# Side-chain replacements in a nanobody against MraZ

The target is the transcriptional regulator MraZ from Bacteroidota.

Target sequence: MAHFLGECECKLDTKGRMVLPASLKKQMPEVEREGLVINRGLESHLVIYPRKEWDRIMDELSKLNTFEKKTREFVRKFMRGATELSLDSANRVLIPKALLEYANIDAEVVLASQFNKIELWAKDVYDAQWDDEGDDFAALAEEVMGNLKRRGDE

Starting nanobody (VHH), numbered sequentially along the chain: QVQLVESGGGLVQPGGSLRLSCVASGFSFSDYGVVTIGWFRQAPGKEREGLSLIFASRGPPTSYSDSVKGRFTISRDNAKNTVYLQMNSLKPEDTAVYYCVAEIATEAADGEYWGQGTQVTVSS

Predicted structure:
Amino acid sequence: MAHFLGECECKLDTKGRMVLPASLKKQMPEVEREGLVINRGLESHLVIYPRKEWDRIMDELSKLNTFEKKTREFVRKFMRGATELSLDSANRVLIPKALLEYANIDAEVVLASQFNKIELWAKDVYDAQWDDEGDDFAALAEEVMGNLKRRGDE
Amino acid sequence: QVQLVESGGGLVQPGGSLRLSCVASGFSFSDYGVVTIGWFRQAPGKEREGLSLIFASRGPPTSYSDSVKGRFTISRDNAKNTVYLQMNSLKPEDTAVYYCVAEIATEAADGEYWGQGTQVTVSS
């Protein structure tokens, strides 16, 4: 299971294609053969998964009680618009238009690593999240670090 | 457009068997965005009851409700875009309208889709 590192700025062409950055491609040695899956994120972003990571998530979801409507509704919303991405000969992937619209992406994007997956954000939306985070981030870090210390003291 | 068409219902004596079929169109059962496909039923005056579901196009698992486990078997034929419900040892309590149901998460077909239903009547 891969833990991705780094973030990259990328541009989409007018057809919605984006070159997969070499720094990310080298962290996914099987990407040409296995491909990727992209879906909607929980916020105003998209998420790109290596195929094996997506398959692992699907296996986990299959263990839920799908006779319950809430469960089926959650899985459906999680999977909505999920699309396989394949690299072309120029190492580009085509992002579906409906997903670009969901994330308010025009041309400039940030690919941000998040553990086993990659988030894809409109650059201006990504930058706005961090522009005035000084005090808020410190408070969040203190809260999160406090939780880790309590868990470690078990 | 998504359609689910059930067939194979009818009148049967207690202890008998029936095989229901559900043919899907407007999507492939193997499509990446298929969440579940399977069978529910609704007896007169009762709420809809889940019977059996197949999760995702990537293969089993399958689920059975306790009320039908051991008597009913779900199966699929991806080449025919069809899911089946084999119903054995039928009881009068199995009398209901049986629905094929799909939960689909593609851009073109996001939603929960139901067939029109097929009547199964088990009477002596």

All structures and binding effects described here are computed rather than measured.

## 1. V35Y

If V35Y is applied to the starting nanobody, binding is predicted to go down. Val35, in CDR1, rests against Val75, Arg76 and Met79 on a target helix. With tyrosine there, the complex cannot be modelled reliably. A compact hydrophobic side chain suits this largely nonpolar patch, and the ring probably needs more room than it offers. The starting design remains the current lead.

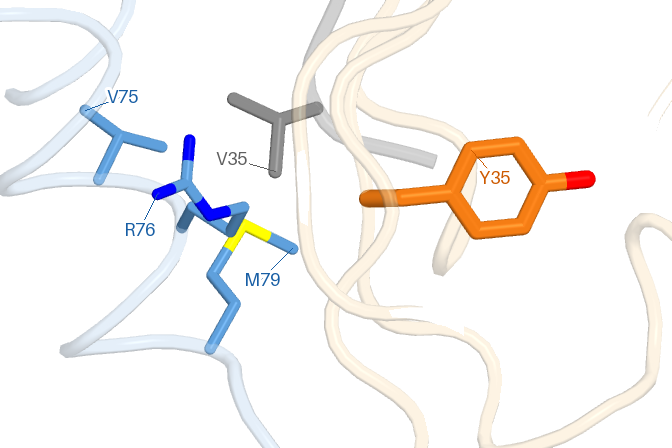
V35Y, with the old side chain in gray, the new one in orange, and target residues Val75, Arg76 and Met79 in blue. These views use one predicted model apiece and draw its polar contacts as dashes; only those that persist from model to model count as bonds in the text.

## 2. D110R

The affinity prediction for D110R is a decline from the current lead. Asp110, in CDR3, forms salt bridges with the target's Arg76 and Arg80. The mutant has no dependable binding geometry, but a likely cause is that reversing the charge turns attraction to those arginines into repulsion. Asp110 stays.

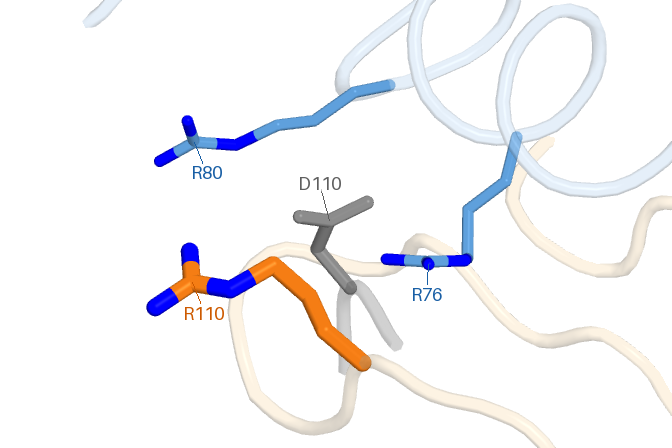
D110R beside target residues Arg76 and Arg80.

## 3. L53Y

The L53Y mutant is expected to show weaker binding than the current lead. Leu53, in CDR2, lies against Thr66 and Phe67 in a target loop. The tyrosine version cannot be placed on the target with confidence, so its contacts are unknown. A longer, rigid side chain with a polar tip may fit this loop poorly, and leucine is kept.

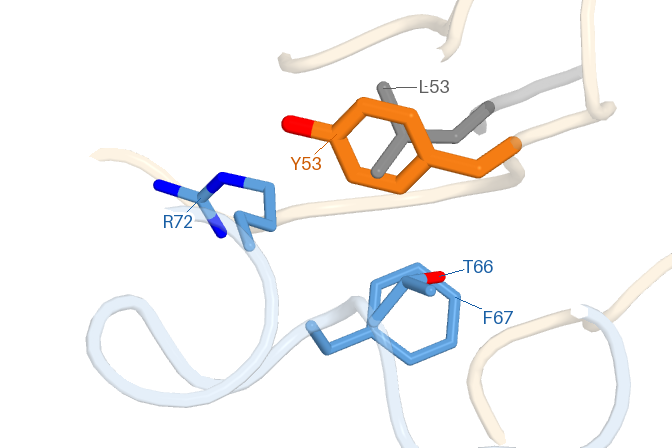
L53Y with target residues Thr66, Phe67 and Arg72.

## 4. P61R

Consider P61R. Relative to the current lead, predicted affinity is raised. Pro61, in CDR2, simply touches the target's Ser62. Arginine keeps that contact, adds a hydrogen bond to the same serine and reaches the target's Asp59 for a salt bridge. These interactions could explain the gain, but removing proline also frees the backbone, and this mutant alone cannot separate the two effects. P61R is carried forward.

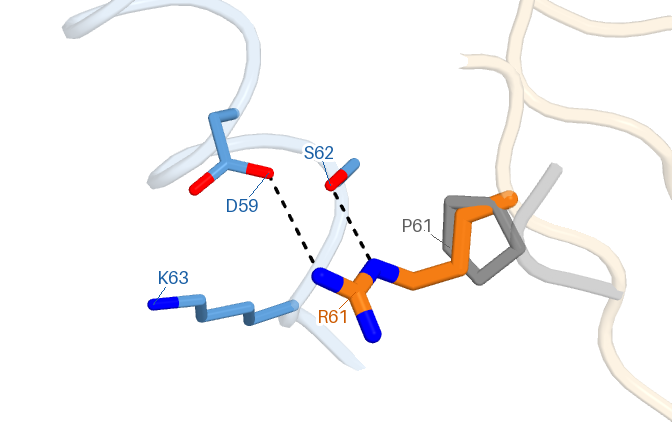
P61R with target residues Asp59, Ser62 and Lys63.

## 5. E103K

Carrying E103K, the nanobody is predicted to bind far worse than the current lead. Glu103, in CDR3, leans on the target's Arg72 and makes salt bridges with both Arg72 and Arg76. Lysine would bring a positive charge between these positive side chains, which plausibly explains why no convincing complex emerges. The replacement is dropped.

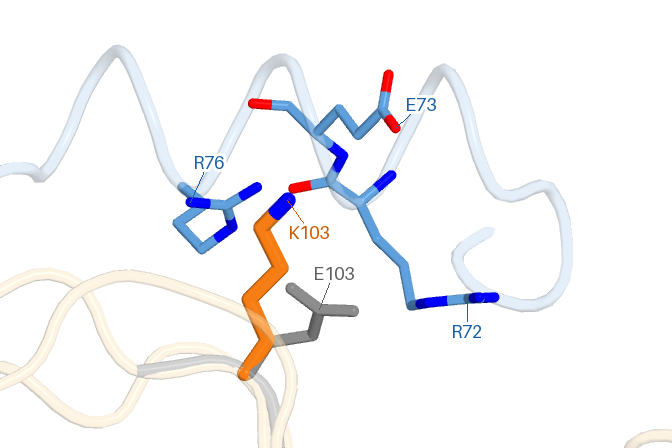
E103K overlaid on the earlier design's pose, with target residues Arg72, Glu73 and Arg76.

## 6. S57G

Set against the current lead, S57G comes out equivalent in predicted binding. Ser57, in CDR2, only grazes the target's Met58, and glycine makes no lasting contact. The serine side chain seems to contribute little, so removing it costs little. With nothing gained, the lead keeps Ser57.

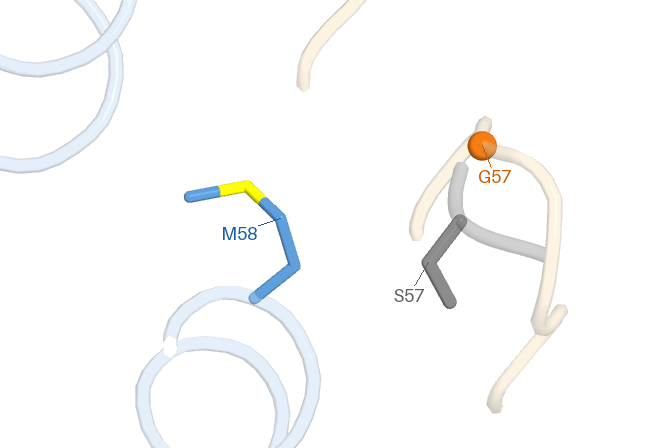
S57G near target residue Met58.

## 7. I104Q

If I104Q is introduced, computed binding falls below that of the current lead. Isoleucine and glutamine at this CDR3 position both merely brush the target's Arg76. Elsewhere, the nanobody's Arg58 gains a salt bridge with target Glu84, and its Asp110 gains packing against target Arg76. These contacts do not explain the decline. Ile104 is retained.

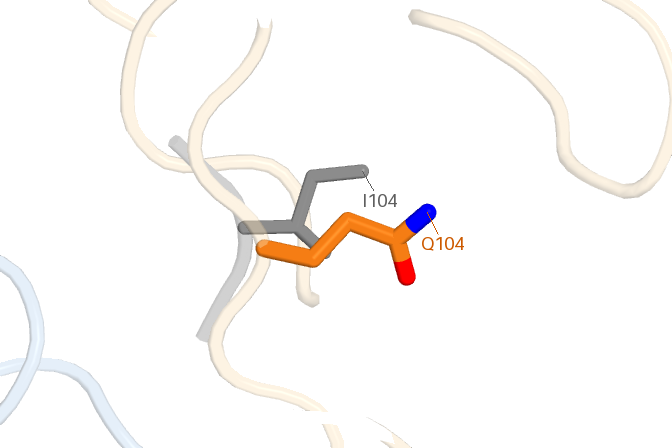
I104Q, with no target residue close enough to be drawn.

## 8. E103N

For E103N, the affinity prediction is an improvement over the current lead. Asparagine at this CDR3 position still lies against the target's Arg72, but gives up glutamate's salt bridges to Arg72 and Arg76.

The lost contacts do not account for a gain. One possibility is that a charged group pays more to shed its water here than the salt bridges return. A smaller, neutral, polar side chain would ease that cost without the repulsion expected of lysine. The lead becomes P61R/E103N.

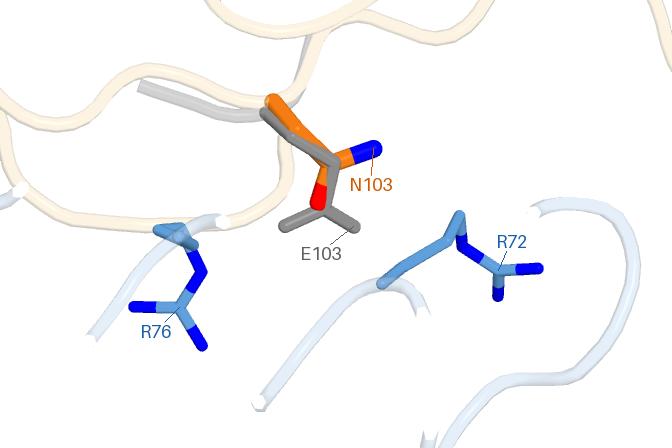
E103N with target residues Arg72 and Arg76.

## 9. R61G

The R61G mutant is predicted to bind on par with the current lead. In that lead, Arg61 of CDR2 hydrogen-bonds to the backbone of target Ser62 and lies along Ser62 and Lys63, with no salt bridge to Asp59. Glycine holds no steady contact at all. That it does as well suggests the earlier gain owed more to losing proline than to adding arginine. Arg61 stays in place.

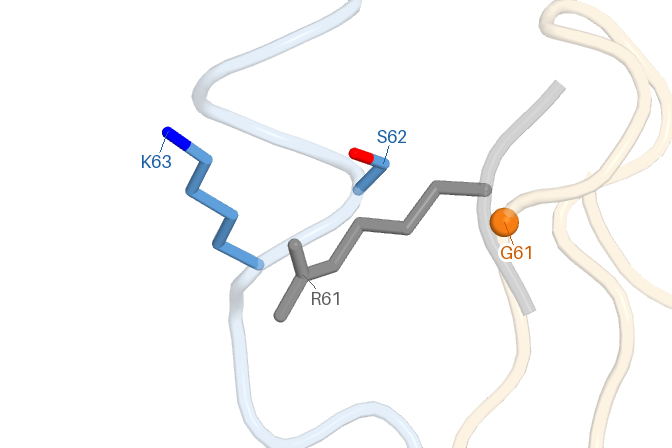
R61G with target residues Ser62 and Lys63.

## 10. E112D

Consider E112D, which lowers modelled affinity relative to the current lead. Glu112, in CDR3, forms a salt bridge with the target's Arg72. Aspartate preserves it and also presses against that arginine. Elsewhere, however, nanobody Arg61 loses its hydrogen bond to the backbone of target Ser62, and nanobody Glu107 loses contact with target Gly81. Keeping the salt bridge with a shorter side chain may shift how the nanobody sits. Glu112 is kept.

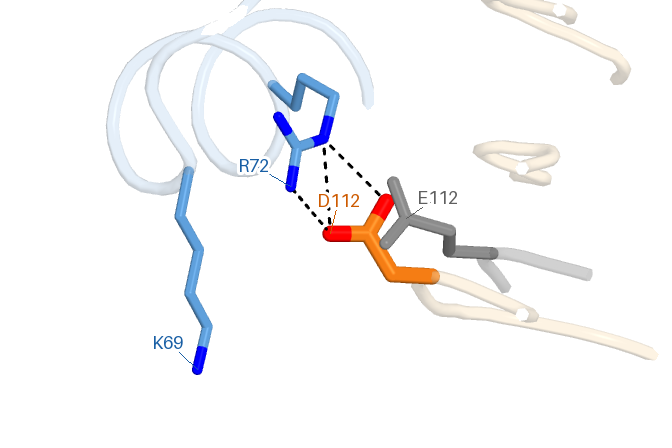
E112D with target residues Lys69 and Arg72.

## 11. R61N

Carrying R61N, the nanobody is expected to bind much like the current lead. Asparagine still touches the target's Ser62, but lacks arginine's hydrogen bond to that residue's backbone and its contact with Lys63. Arginine, glycine and asparagine thus fare alike despite their different chemistry, which supports the idea that proline was the limitation at this CDR2 position. The lead is unchanged.

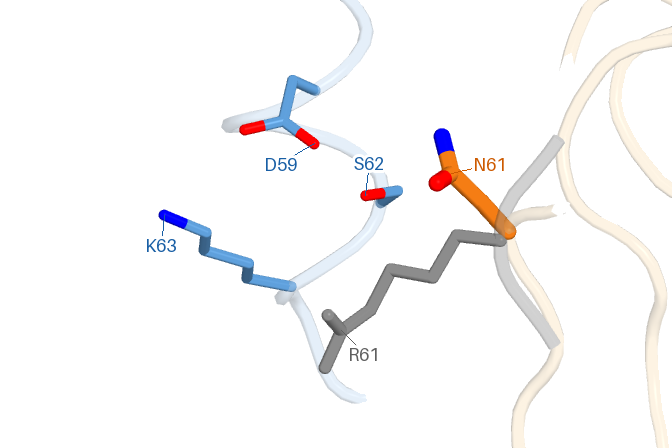
R61N with target residues Asp59, Ser62 and Lys63.

## 12. F55I

Compared with the current lead, F55I comes out worse in predicted binding. Phe55, in CDR2, spreads its ring across the target's Met58, Leu61, Ser62 and Val75, whereas isoleucine reaches only Ser62. The nanobody also loses the contact of Tyr32 with target Ala82 and the hydrogen bond from Arg61 to the target backbone. Being hydrophobic is apparently not enough without the ring's reach and flat shape. Phe55 stays.

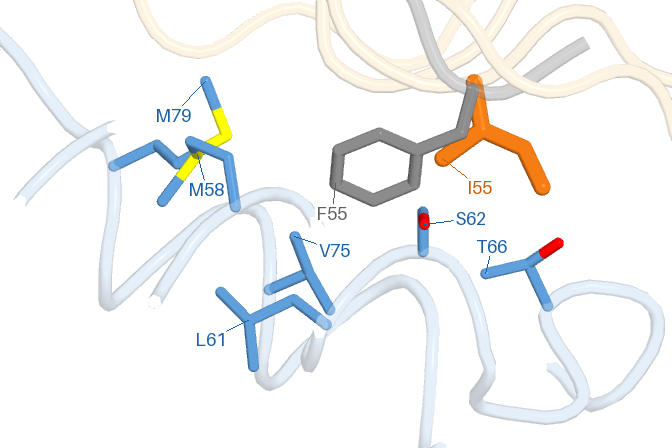
F55I among target residues Met58, Leu61, Ser62, Thr66, Val75 and Met79.

## 13. A105D

If A105D is applied to the current lead, predicted binding drops steeply. Ala105, in CDR3, nestles against the target's Arg76, Met79 and Arg80, while its backbone hydrogen-bonds to that of Gly81. The mutant yields no trustworthy bound structure. Nearby arginines might seem to invite an acid, but where two backbones approach so closely there is probably little room for a larger group or the water a charge needs. Alanine is retained.

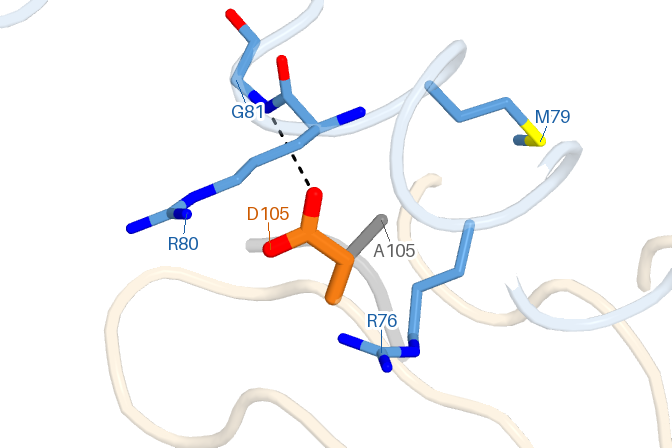
A105D with target residues Arg76, Met79, Arg80 and Gly81.

## 14. A105W

The computed affinity of A105W marks a decline from the current lead. Tryptophan contacts the target's Arg76, Met79, Arg80 and Gly81, but the backbone hydrogen bond to Gly81 is gone. Farther away, nanobody Tyr32 loses its packing against target Trp54 and Glu84, and nanobody Arg61 loses its hydrogen bond to target Ser62. The bulky ring seems to prop the partners apart, although it costs less than aspartate does. Ala105 stays.

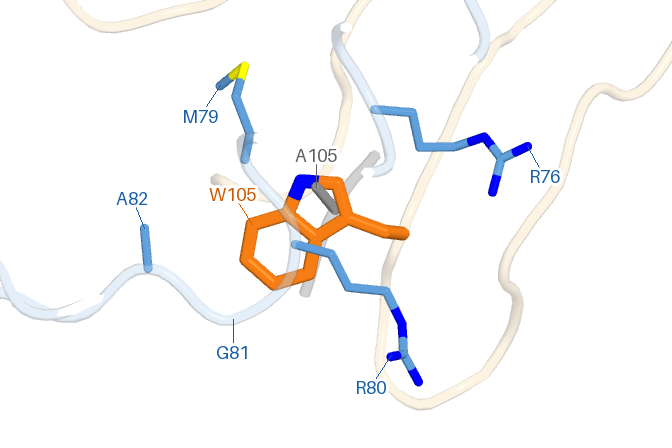
A105W with target residues Arg76, Met79, Arg80, Gly81 and Ala82.

## 15. Y32F

The Y32F mutant is expected to show stronger binding than the current lead. Tyr32, in CDR1, hydrogen-bonds to the target's Trp54 and rests against Trp54, Ala82 and Glu84. Phenylalanine gives up the hydrogen bond, keeps the packing and extends it to the target's Val37 and Thr83. Meanwhile, nanobody Arg61 trades its bond to the backbone of target Ser62 for a salt bridge with Asp59.

Without its hydroxyl, the ring can probably settle more fully onto this partly hydrophobic surface. The lead becomes Y32F/P61R/E103N.

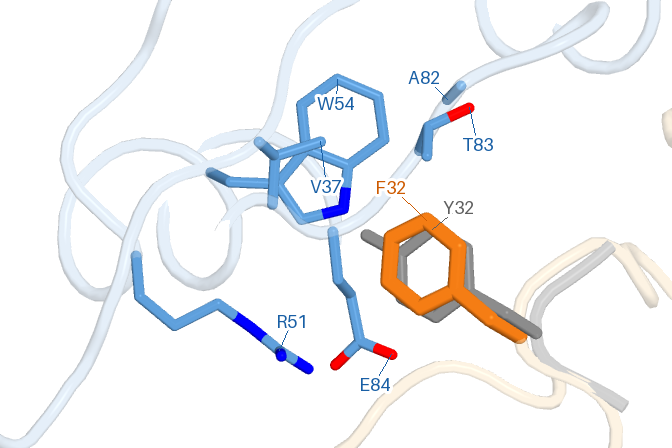
Y32F among target residues Val37, Arg51, Trp54, Ala82, Thr83 and Glu84.

## 16. F55Y

Consider F55Y. Relative to the current lead, predicted affinity is lowered. Phe55 of CDR2 here contacts the target's Met58, Leu61, Ser62, Thr66 and Val75. Tyrosine gains a hydrogen bond to Thr66 but touches only Ser62 and Thr66, leaving the hydrophobic partners behind. Satisfying the hydroxyl may draw the ring out of its nonpolar seat. Phenylalanine is kept.

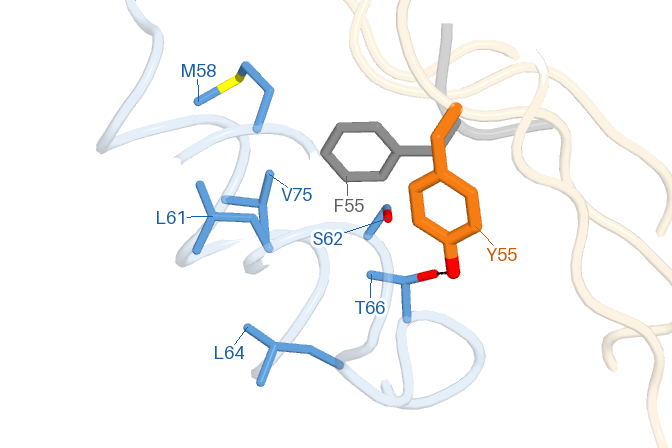
F55Y among target residues Met58, Leu61, Ser62, Leu64, Thr66 and Val75.

## 17. F32E

Carrying F32E, the nanobody is predicted to bind far worse than the current lead. The CDR1 ring's contacts with the target's Val37, Trp54, Ala82, Thr83 and Glu84 disappear. Glutamate forms a salt bridge with target Arg51, but also sits near the like charge of Glu84. That ion pair apparently cannot repay the lost packing and the added repulsion. Phe32 stays.

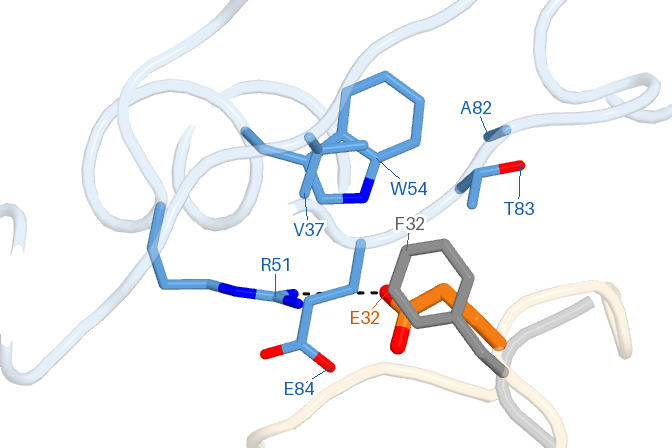
F32E among target residues Val37, Arg51, Trp54, Ala82, Thr83 and Glu84.

## What MraZ asks of a binder

The best design of the series is Y32F/P61R/E103N. It is predicted to bind far better than the starting nanobody, and its interface is modelled with moderate confidence.

Final sequence: QVQLVESGGGLVQPGGSLRLSCVASGFSFSDFGVVTIGWFRQAPGKEREGLSLIFASRGPRTSYSDSVKGRFTISRDNAKNTVYLQMNSLKPEDTAVYYCVANIATEAADGEYWGQGTQVTVSS

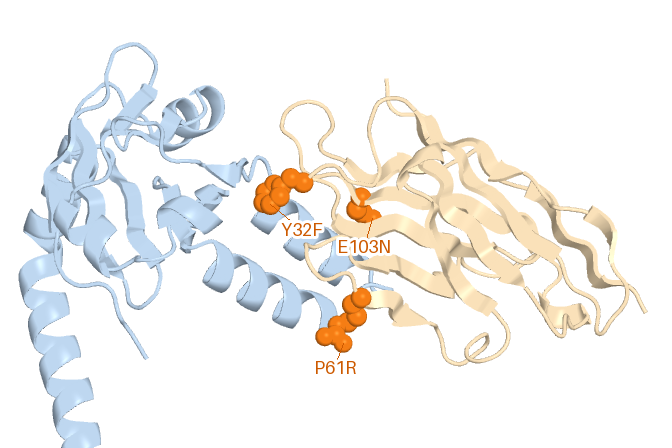
The whole final complex, with MraZ in pale blue, the nanobody in pale orange and the Y32F/P61R/E103N side chains as orange spheres.

The predictions favor phenylalanine at nanobody positions 32 and 55. The first ring covers the target surface around Val37, Trp54 and Ala82, and the second spans Met58, Leu61 and Val75. Tyrosine does less well at both despite making a hydrogen bond, and giving up the ring, for glutamate at 32 or isoleucine at 55, is also unfavorable.

Aliphatic side chains are favored at the nanobody's Val35, Leu53 and Ala105, where the larger aromatics tried all reduce predicted binding. Position 105 appears to need a small, uncharged residue that lets its backbone pair with target Gly81.

Facing the target's Arg72, Arg76 and Arg80, the predictions favor aspartate at 110, the full length of glutamate at 112 and neutral asparagine at 103. Positive charge at 103 or 110 is best avoided. The nanobody's Glu107 and Arg58 also form salt bridges, with target Arg40 and Asp55 respectively, though no mutant tests their worth.

Position 61 accepts arginine, glycine or asparagine, with proline the apparent thing to avoid, and position 57 tolerates glycine. Isoleucine is preferred to glutamine at 104 for reasons the contacts do not reveal. Overall, the predictions reward well-fitted nonpolar packing more consistently than an extra hydrogen bond or salt bridge.